Scientist: The target is a DUF1652 domain-containing protein, or possibly one domain of it: MDTLTKAEIETALSARLPKCAVKCALNPDGSLSVTVTAHGMDQFTIANINRAHYHGVSGINRLVREIREEMVIARQSFWLSSVG

The starting design is a nanobody: QVQLVESGGGLVQPGGSLRLSCAASGFLTFGDPNVQMGWFRQAPGQGLEAVAAISGADDTTYYADSVKGRFTISRDNSKNTLYLQMNSLRAEDTAVYYCAALRRSPPRRRTYTIYWGQGTLVTVSS

How does it sit on the target?

Colleague: It uses two surfaces. With residues numbered sequentially along each chain, binder R110, Y112 and I114 in CDR3 form backbone hydrogen bonds along the target strand from Q43 to A47, while binder R104 and R110 form salt bridges with target D42. Nearby, binder Q36, F40, A50, A53, Y62, A100 and L102 cover a hydrophobic, helical patch made of target I73, F78, W79 and L80. These structures are predictions, and every change in binding comes from a computational model's assessment of them, with nothing measured.

Scientist: What happens with I54N, S55M and I114L together?

Colleague: That mutant comes out far behind the starting design in the prediction. Binder I54 and S55, in CDR2, only graze target L80, whereas I114 pairs with the target strand and rests against target E70. The mutant has no reliable placement, so its contacts can't explain the result, and no single mutation can be blamed. The starting design remains the incumbent.

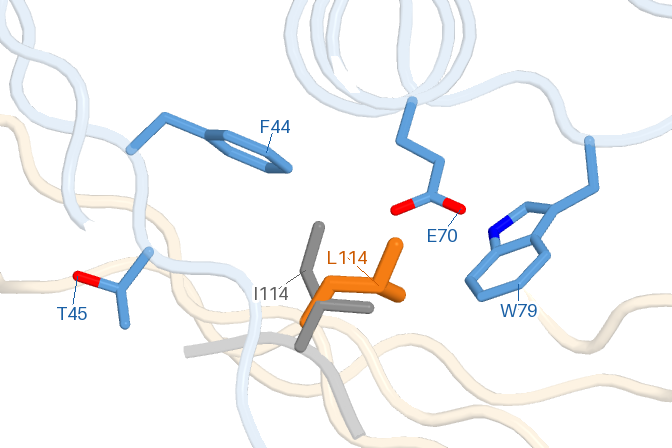
Binder mutation I114L, with the old side chain in gray, the new in orange, and target F44, T45, E70 and W79 in blue. Here and below, any dashes link polar atoms that lie close in one sampled model; the text counts only contacts that most of the models share.

Scientist: What about G38D, in CDR1?

Colleague: It comes out behind in the prediction. Binder G38 lightly brushes target W79, and with aspartate the binding arrangement is uncertain. A plausible reading is that a side chain is unwelcome this close to the tryptophan ring.

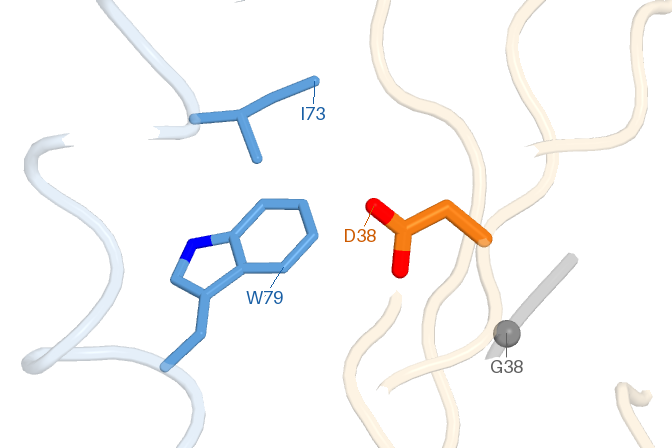
Binder G38D beside target I73 and W79.

Scientist: And Y112G, in CDR3?

Colleague: The prediction puts it far behind. Binder Y112 lies against target D42 and F44, pairs its backbone with Q43 and T45, and hydrogen-bonds to E70. No dependable pose emerges for the mutant. Glycine removes the ring and makes the backbone more flexible, either of which could unsettle the strand pairing.

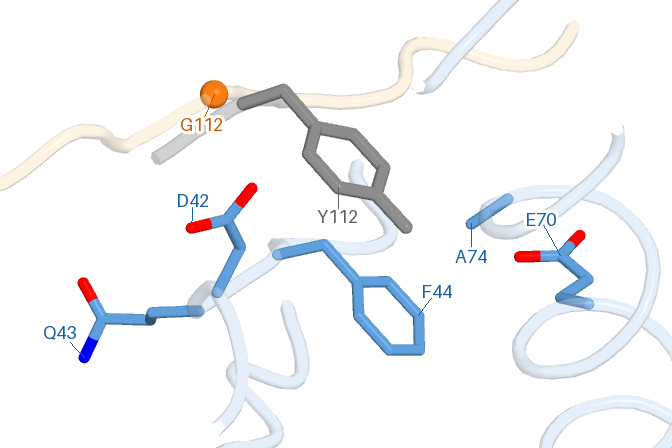
Binder Y112G with target D42, Q43, F44, E70 and A74.

Scientist: How does L102F fare, earlier in that loop?

Colleague: It falls behind the incumbent in the prediction. Binder L102 nestles against target W79. Phenylalanine is also hydrophobic, but bigger and flatter, so shape may be the trouble. With the mutant's placement unresolved, that remains a guess.

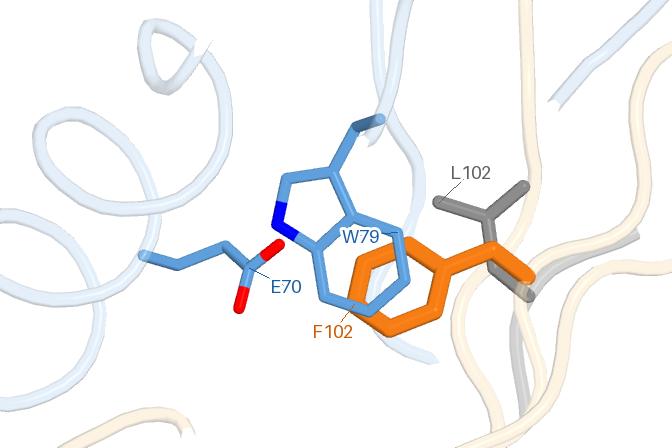
Binder L102F near target E70 and W79.

Scientist: What does I114T do?

Colleague: This one comes out ahead in the prediction and becomes the incumbent. Binder T114 keeps the backbone bonds to target T45 and A47 and still touches target E70, but now hydrogen-bonds to it too. Binder W116 also gains a hydrogen bond to E70, while binder Y112 loses its own. Threonine is branched like isoleucine and suits a strand, and its hydroxyl probably makes a better neighbour for a carboxylate.

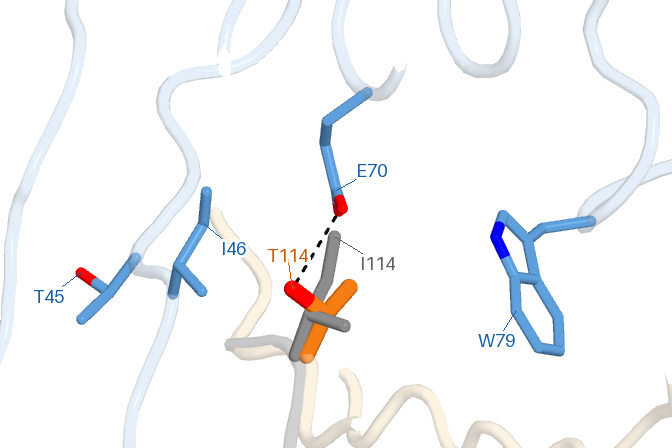
Binder I114T with target T45, I46, E70 and W79.

Scientist: With T114 in place, what about Q36N in CDR1?

Colleague: The mutant moves ahead in the prediction, so N36 is carried forward too. In the incumbent, binder Q36 leans on target W79 and hydrogen-bonds to its backbone, rather than to that of L80 as at the start. Asparagine keeps both interactions and adds contact with target V83. Binder A53 now meets target W79, binder L102 meets target L80, and binder S55 bonds to the backbone of target S82. The shorter amide may let the helix settle closer.

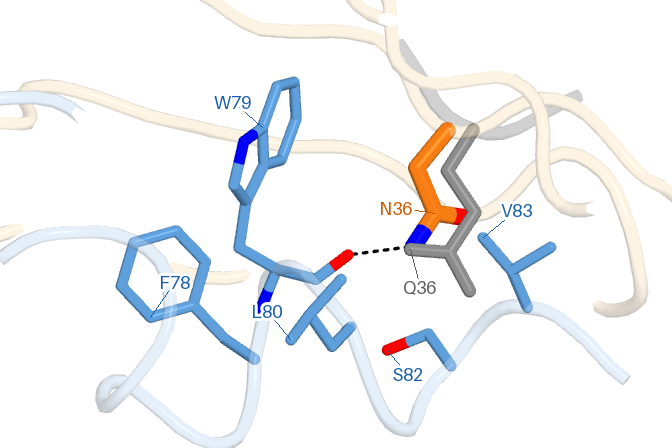
Binder Q36N among target F78, W79, L80, S82 and V83.

Scientist: And G38V?

Colleague: It lands far behind in the prediction. Where glycine skims target W79, valine makes no lasting contact, and the binder shifts. Binder N36 and F40 lose their hold on W79, although binder Y62 picks it up and the binder Q1 backbone bonds to target D29. Since aspartate also trails here, I infer that this position needs to stay very small.

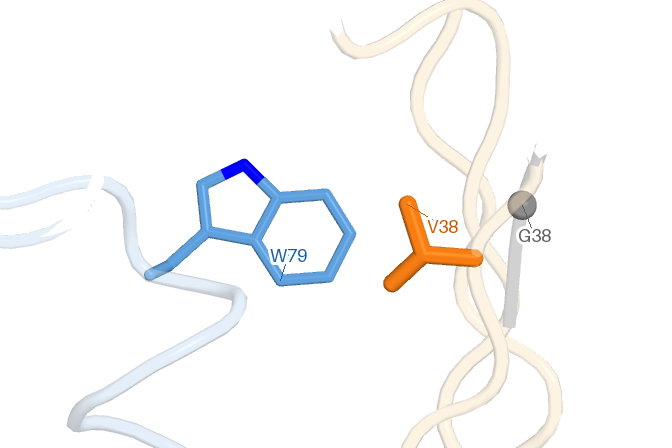
Binder G38V next to target W79.

Scientist: Suppose T60S, L102R and P107E come together?

Colleague: They come out behind in the prediction. Binder L102 touches target W79, L80 and V83; arginine retains only W79, adding a bond to its backbone. In CDR2, S60 makes a faint new contact with target F78, and in CDR3, E107 loses proline's brush with target G84. The binder also loses N36's hydrogen bond and A100's contact with target W79, and R104's salt bridge to target D42. A charge in the hydrophobic patch could be costly, but this mutant doesn't isolate it.

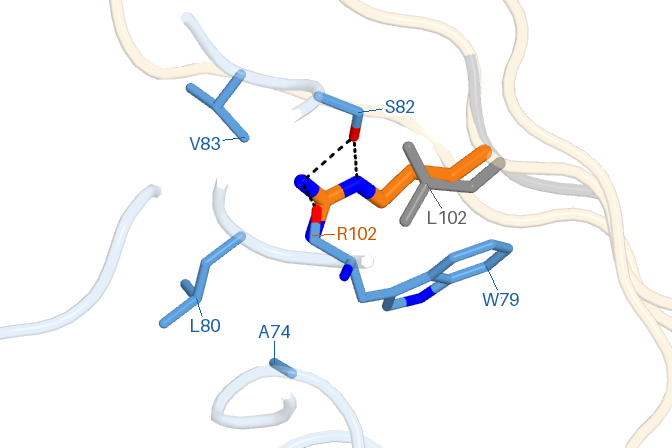
Binder L102R with target A74, W79, L80, S82 and V83.

Scientist: What about Y112N?

Colleague: That finishes far behind the incumbent in the prediction. Binder Y112 now rests against target L80 as well as D42 and F44, and the mutant can't be placed with confidence. Asparagine presumably lacks the broad surface needed to span the strand and the helix.

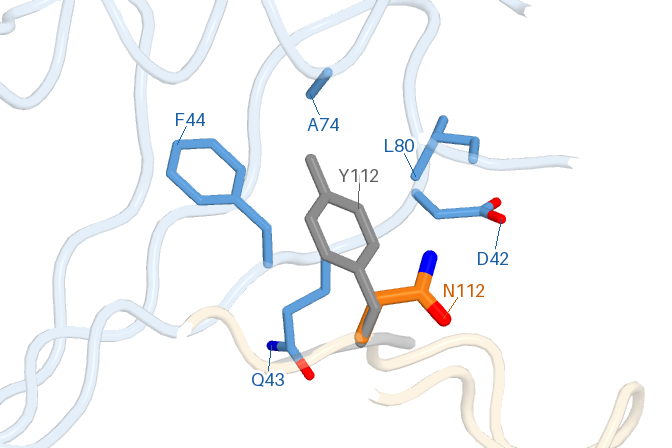
Binder Y112N with target D42, Q43, F44, A74 and L80.

Scientist: How does N34W do, in CDR1?

Colleague: It comes out about level in the prediction, and the incumbent stays. Binder N34 only just reaches target V83, and tryptophan finds no stable partner. Binder S55 loses its bond to target S82, and binder L102 and R104 lose touch with V83, which suggests that those peripheral contacts matter little.

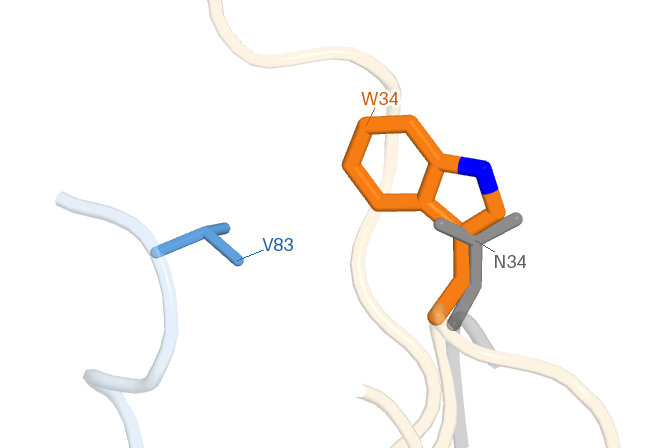
Binder N34W near target V83.

Scientist: And N36F?

Colleague: The prediction places it behind. Phenylalanine still contacts target W79 and trades V83 for S82, but it can't make asparagine's hydrogen bond to the W79 backbone. Binder S55 also loses its bond to target S82, while binder T114 gains one to the backbone of target T45. Position 36 seems to benefit from a compact hydrogen-bonding group despite its hydrophobic surroundings.

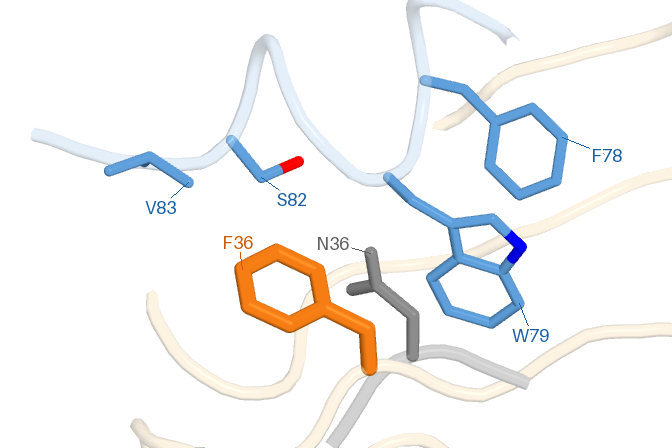
Binder N36F among target F78, W79, S82 and V83.

Scientist: What happens with Y112S?

Colleague: Serine comes out far behind in the prediction. It keeps the backbone pairing with target T45, but loses that with Q43, along with the ring's contacts to D42, F44 and L80. Binder A100 also parts from target W79, and binder L102 from target L80 and V83. The tyrosine therefore appears to support both halves of the interface.

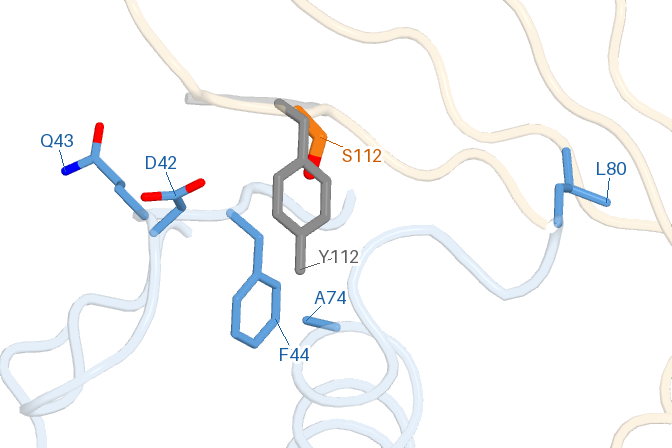
Binder Y112S beside target D42, Q43, F44, A74 and L80.

Scientist: What about combining N36E, P107D and T114I?

Colleague: In the prediction, that mutant is far behind. It replaces the amide that bonds to target W79, the proline that grazes target G84, and the hydroxyl that bonds to target E70. No trustworthy arrangement results. Losing both earlier gains is a likely contributor, though it can't be separated from the added negative charge.

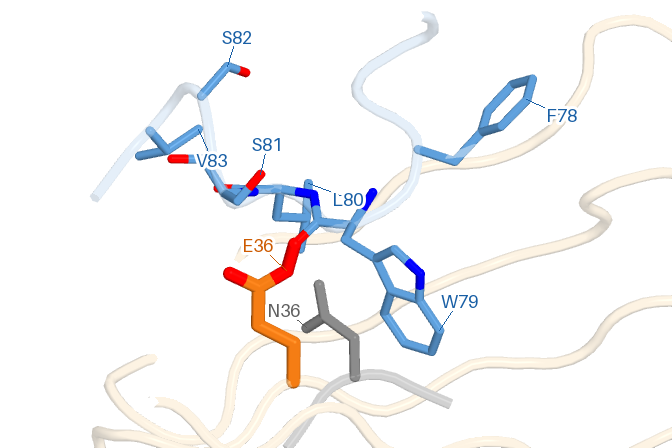
Binder N36E with the target stretch from F78 to V83.

Scientist: How does L102F fare now that N36 and T114 are present?

Colleague: Here it comes out far behind in the prediction. Phenylalanine stays against target W79 and reaches I73, but gives up leucine's contacts with L80 and V83. Binder A100 no longer rests on target W79, nor binder W116 on target E70, although binder T114 gains a bond to the target T45 backbone. Having trailed in both backgrounds, the ring probably fits this space less well than leucine.

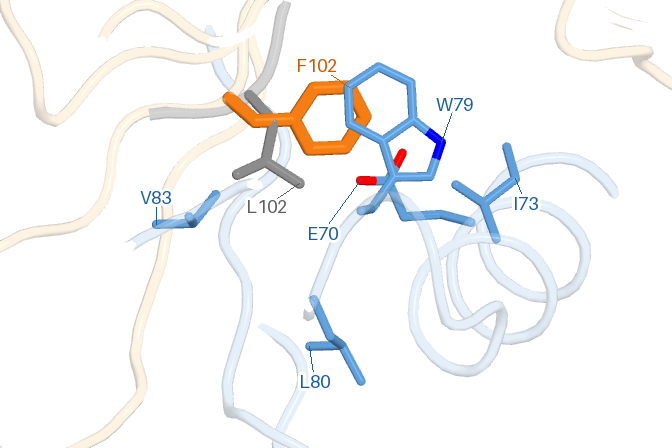
Binder L102F among target E70, I73, W79, L80 and V83.

Scientist: And A57G, P107V and T114S together?

Colleague: They come out ahead in the prediction, and all three join the incumbent. Binder S114 keeps the backbone pairing with target T45 and A47 and the hydrogen bond to E70, without threonine's packing against it. Binder A57, in CDR2, and P107 have only glancing contacts, with target S82 and G84 respectively, and their replacements have none that persist. Binder N36 and L102 lose target V83, and binder S55 loses its bond to S82. These contacts don't explain the gain, and no one mutation can take the credit.

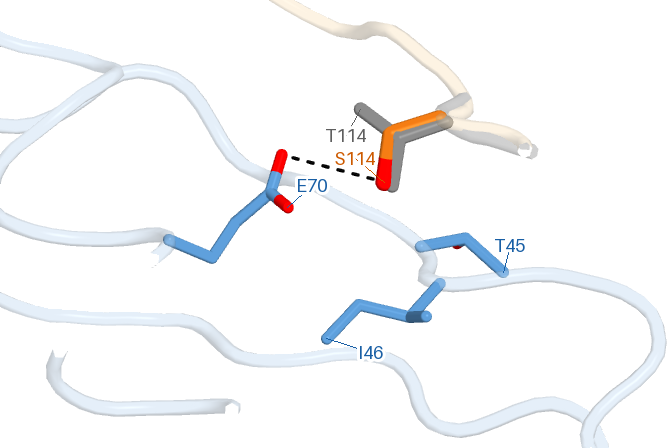
Binder T114S with target T45, I46 and E70.

Scientist: What does Y112T do?

Colleague: It drops far behind in the prediction, leaving the incumbent unchanged. Tyrosine's strand pairing and its contacts with target D42, F44 and L80 give way to an uncertain placement. Threonine generally suits strands, so the missing ring is the likelier problem, as with glycine, asparagine and serine.

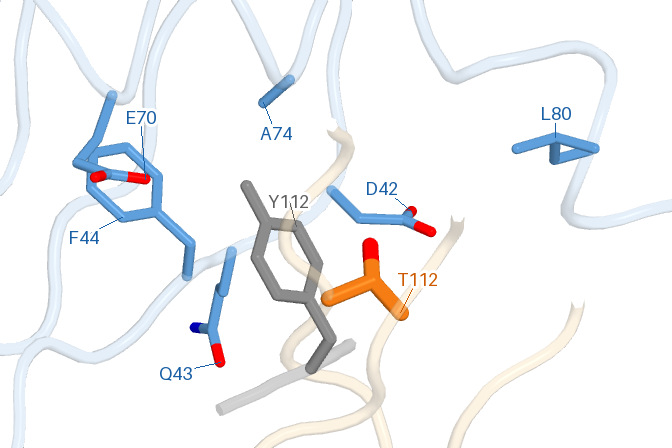
Binder Y112T with target D42, Q43, F44, E70, A74 and L80.

Scientist: Which design is best overall?

Colleague: The one carrying Q36N, A57G, P107V and I114S. It comes out far ahead of the start in the prediction, with moderate confidence in its modelled interface. Its sequence is: QVQLVESGGGLVQPGGSLRLSCAASGFLTFGDPNVNMGWFRQAPGQGLEAVAAISGGDDTTYYADSVKGRFTISRDNSKNTLYLQMNSLRAEDTAVYYCAALRRSPVRRRTYTSYWGQGTLVTVSS

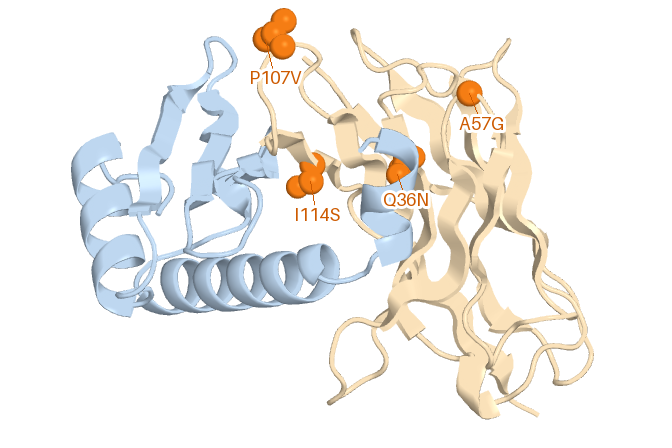
The whole final complex, with the target in pale blue, the binder in pale orange, and side chains that differ from the start as orange spheres.

Scientist: So what does this target want from a binder?

Colleague: The predictions favor a CDR3 that pairs its backbone with target Q43 to A47, with binder R104 and R110 supplying positive charge at target D42. They favor tyrosine at binder 112, spanning target F44 and L80, and a small hydroxyl side chain at binder 114, which joins binder W116 in bonding to target E70.

Around target W79, they favor a short amide at binder 36 to reach the backbone, glycine at 38 and leucine at 102. Binder F40, A50, A53, Y62 and A100 complete the cover over target I73, F78 and W79, though no mutant tests them.

The things to avoid, on these predictions, are small replacements for binder Y112, added bulk at 38, and phenylalanine at 36 or 102. Charges at those last two positions are also suspect, but appear only alongside other mutations.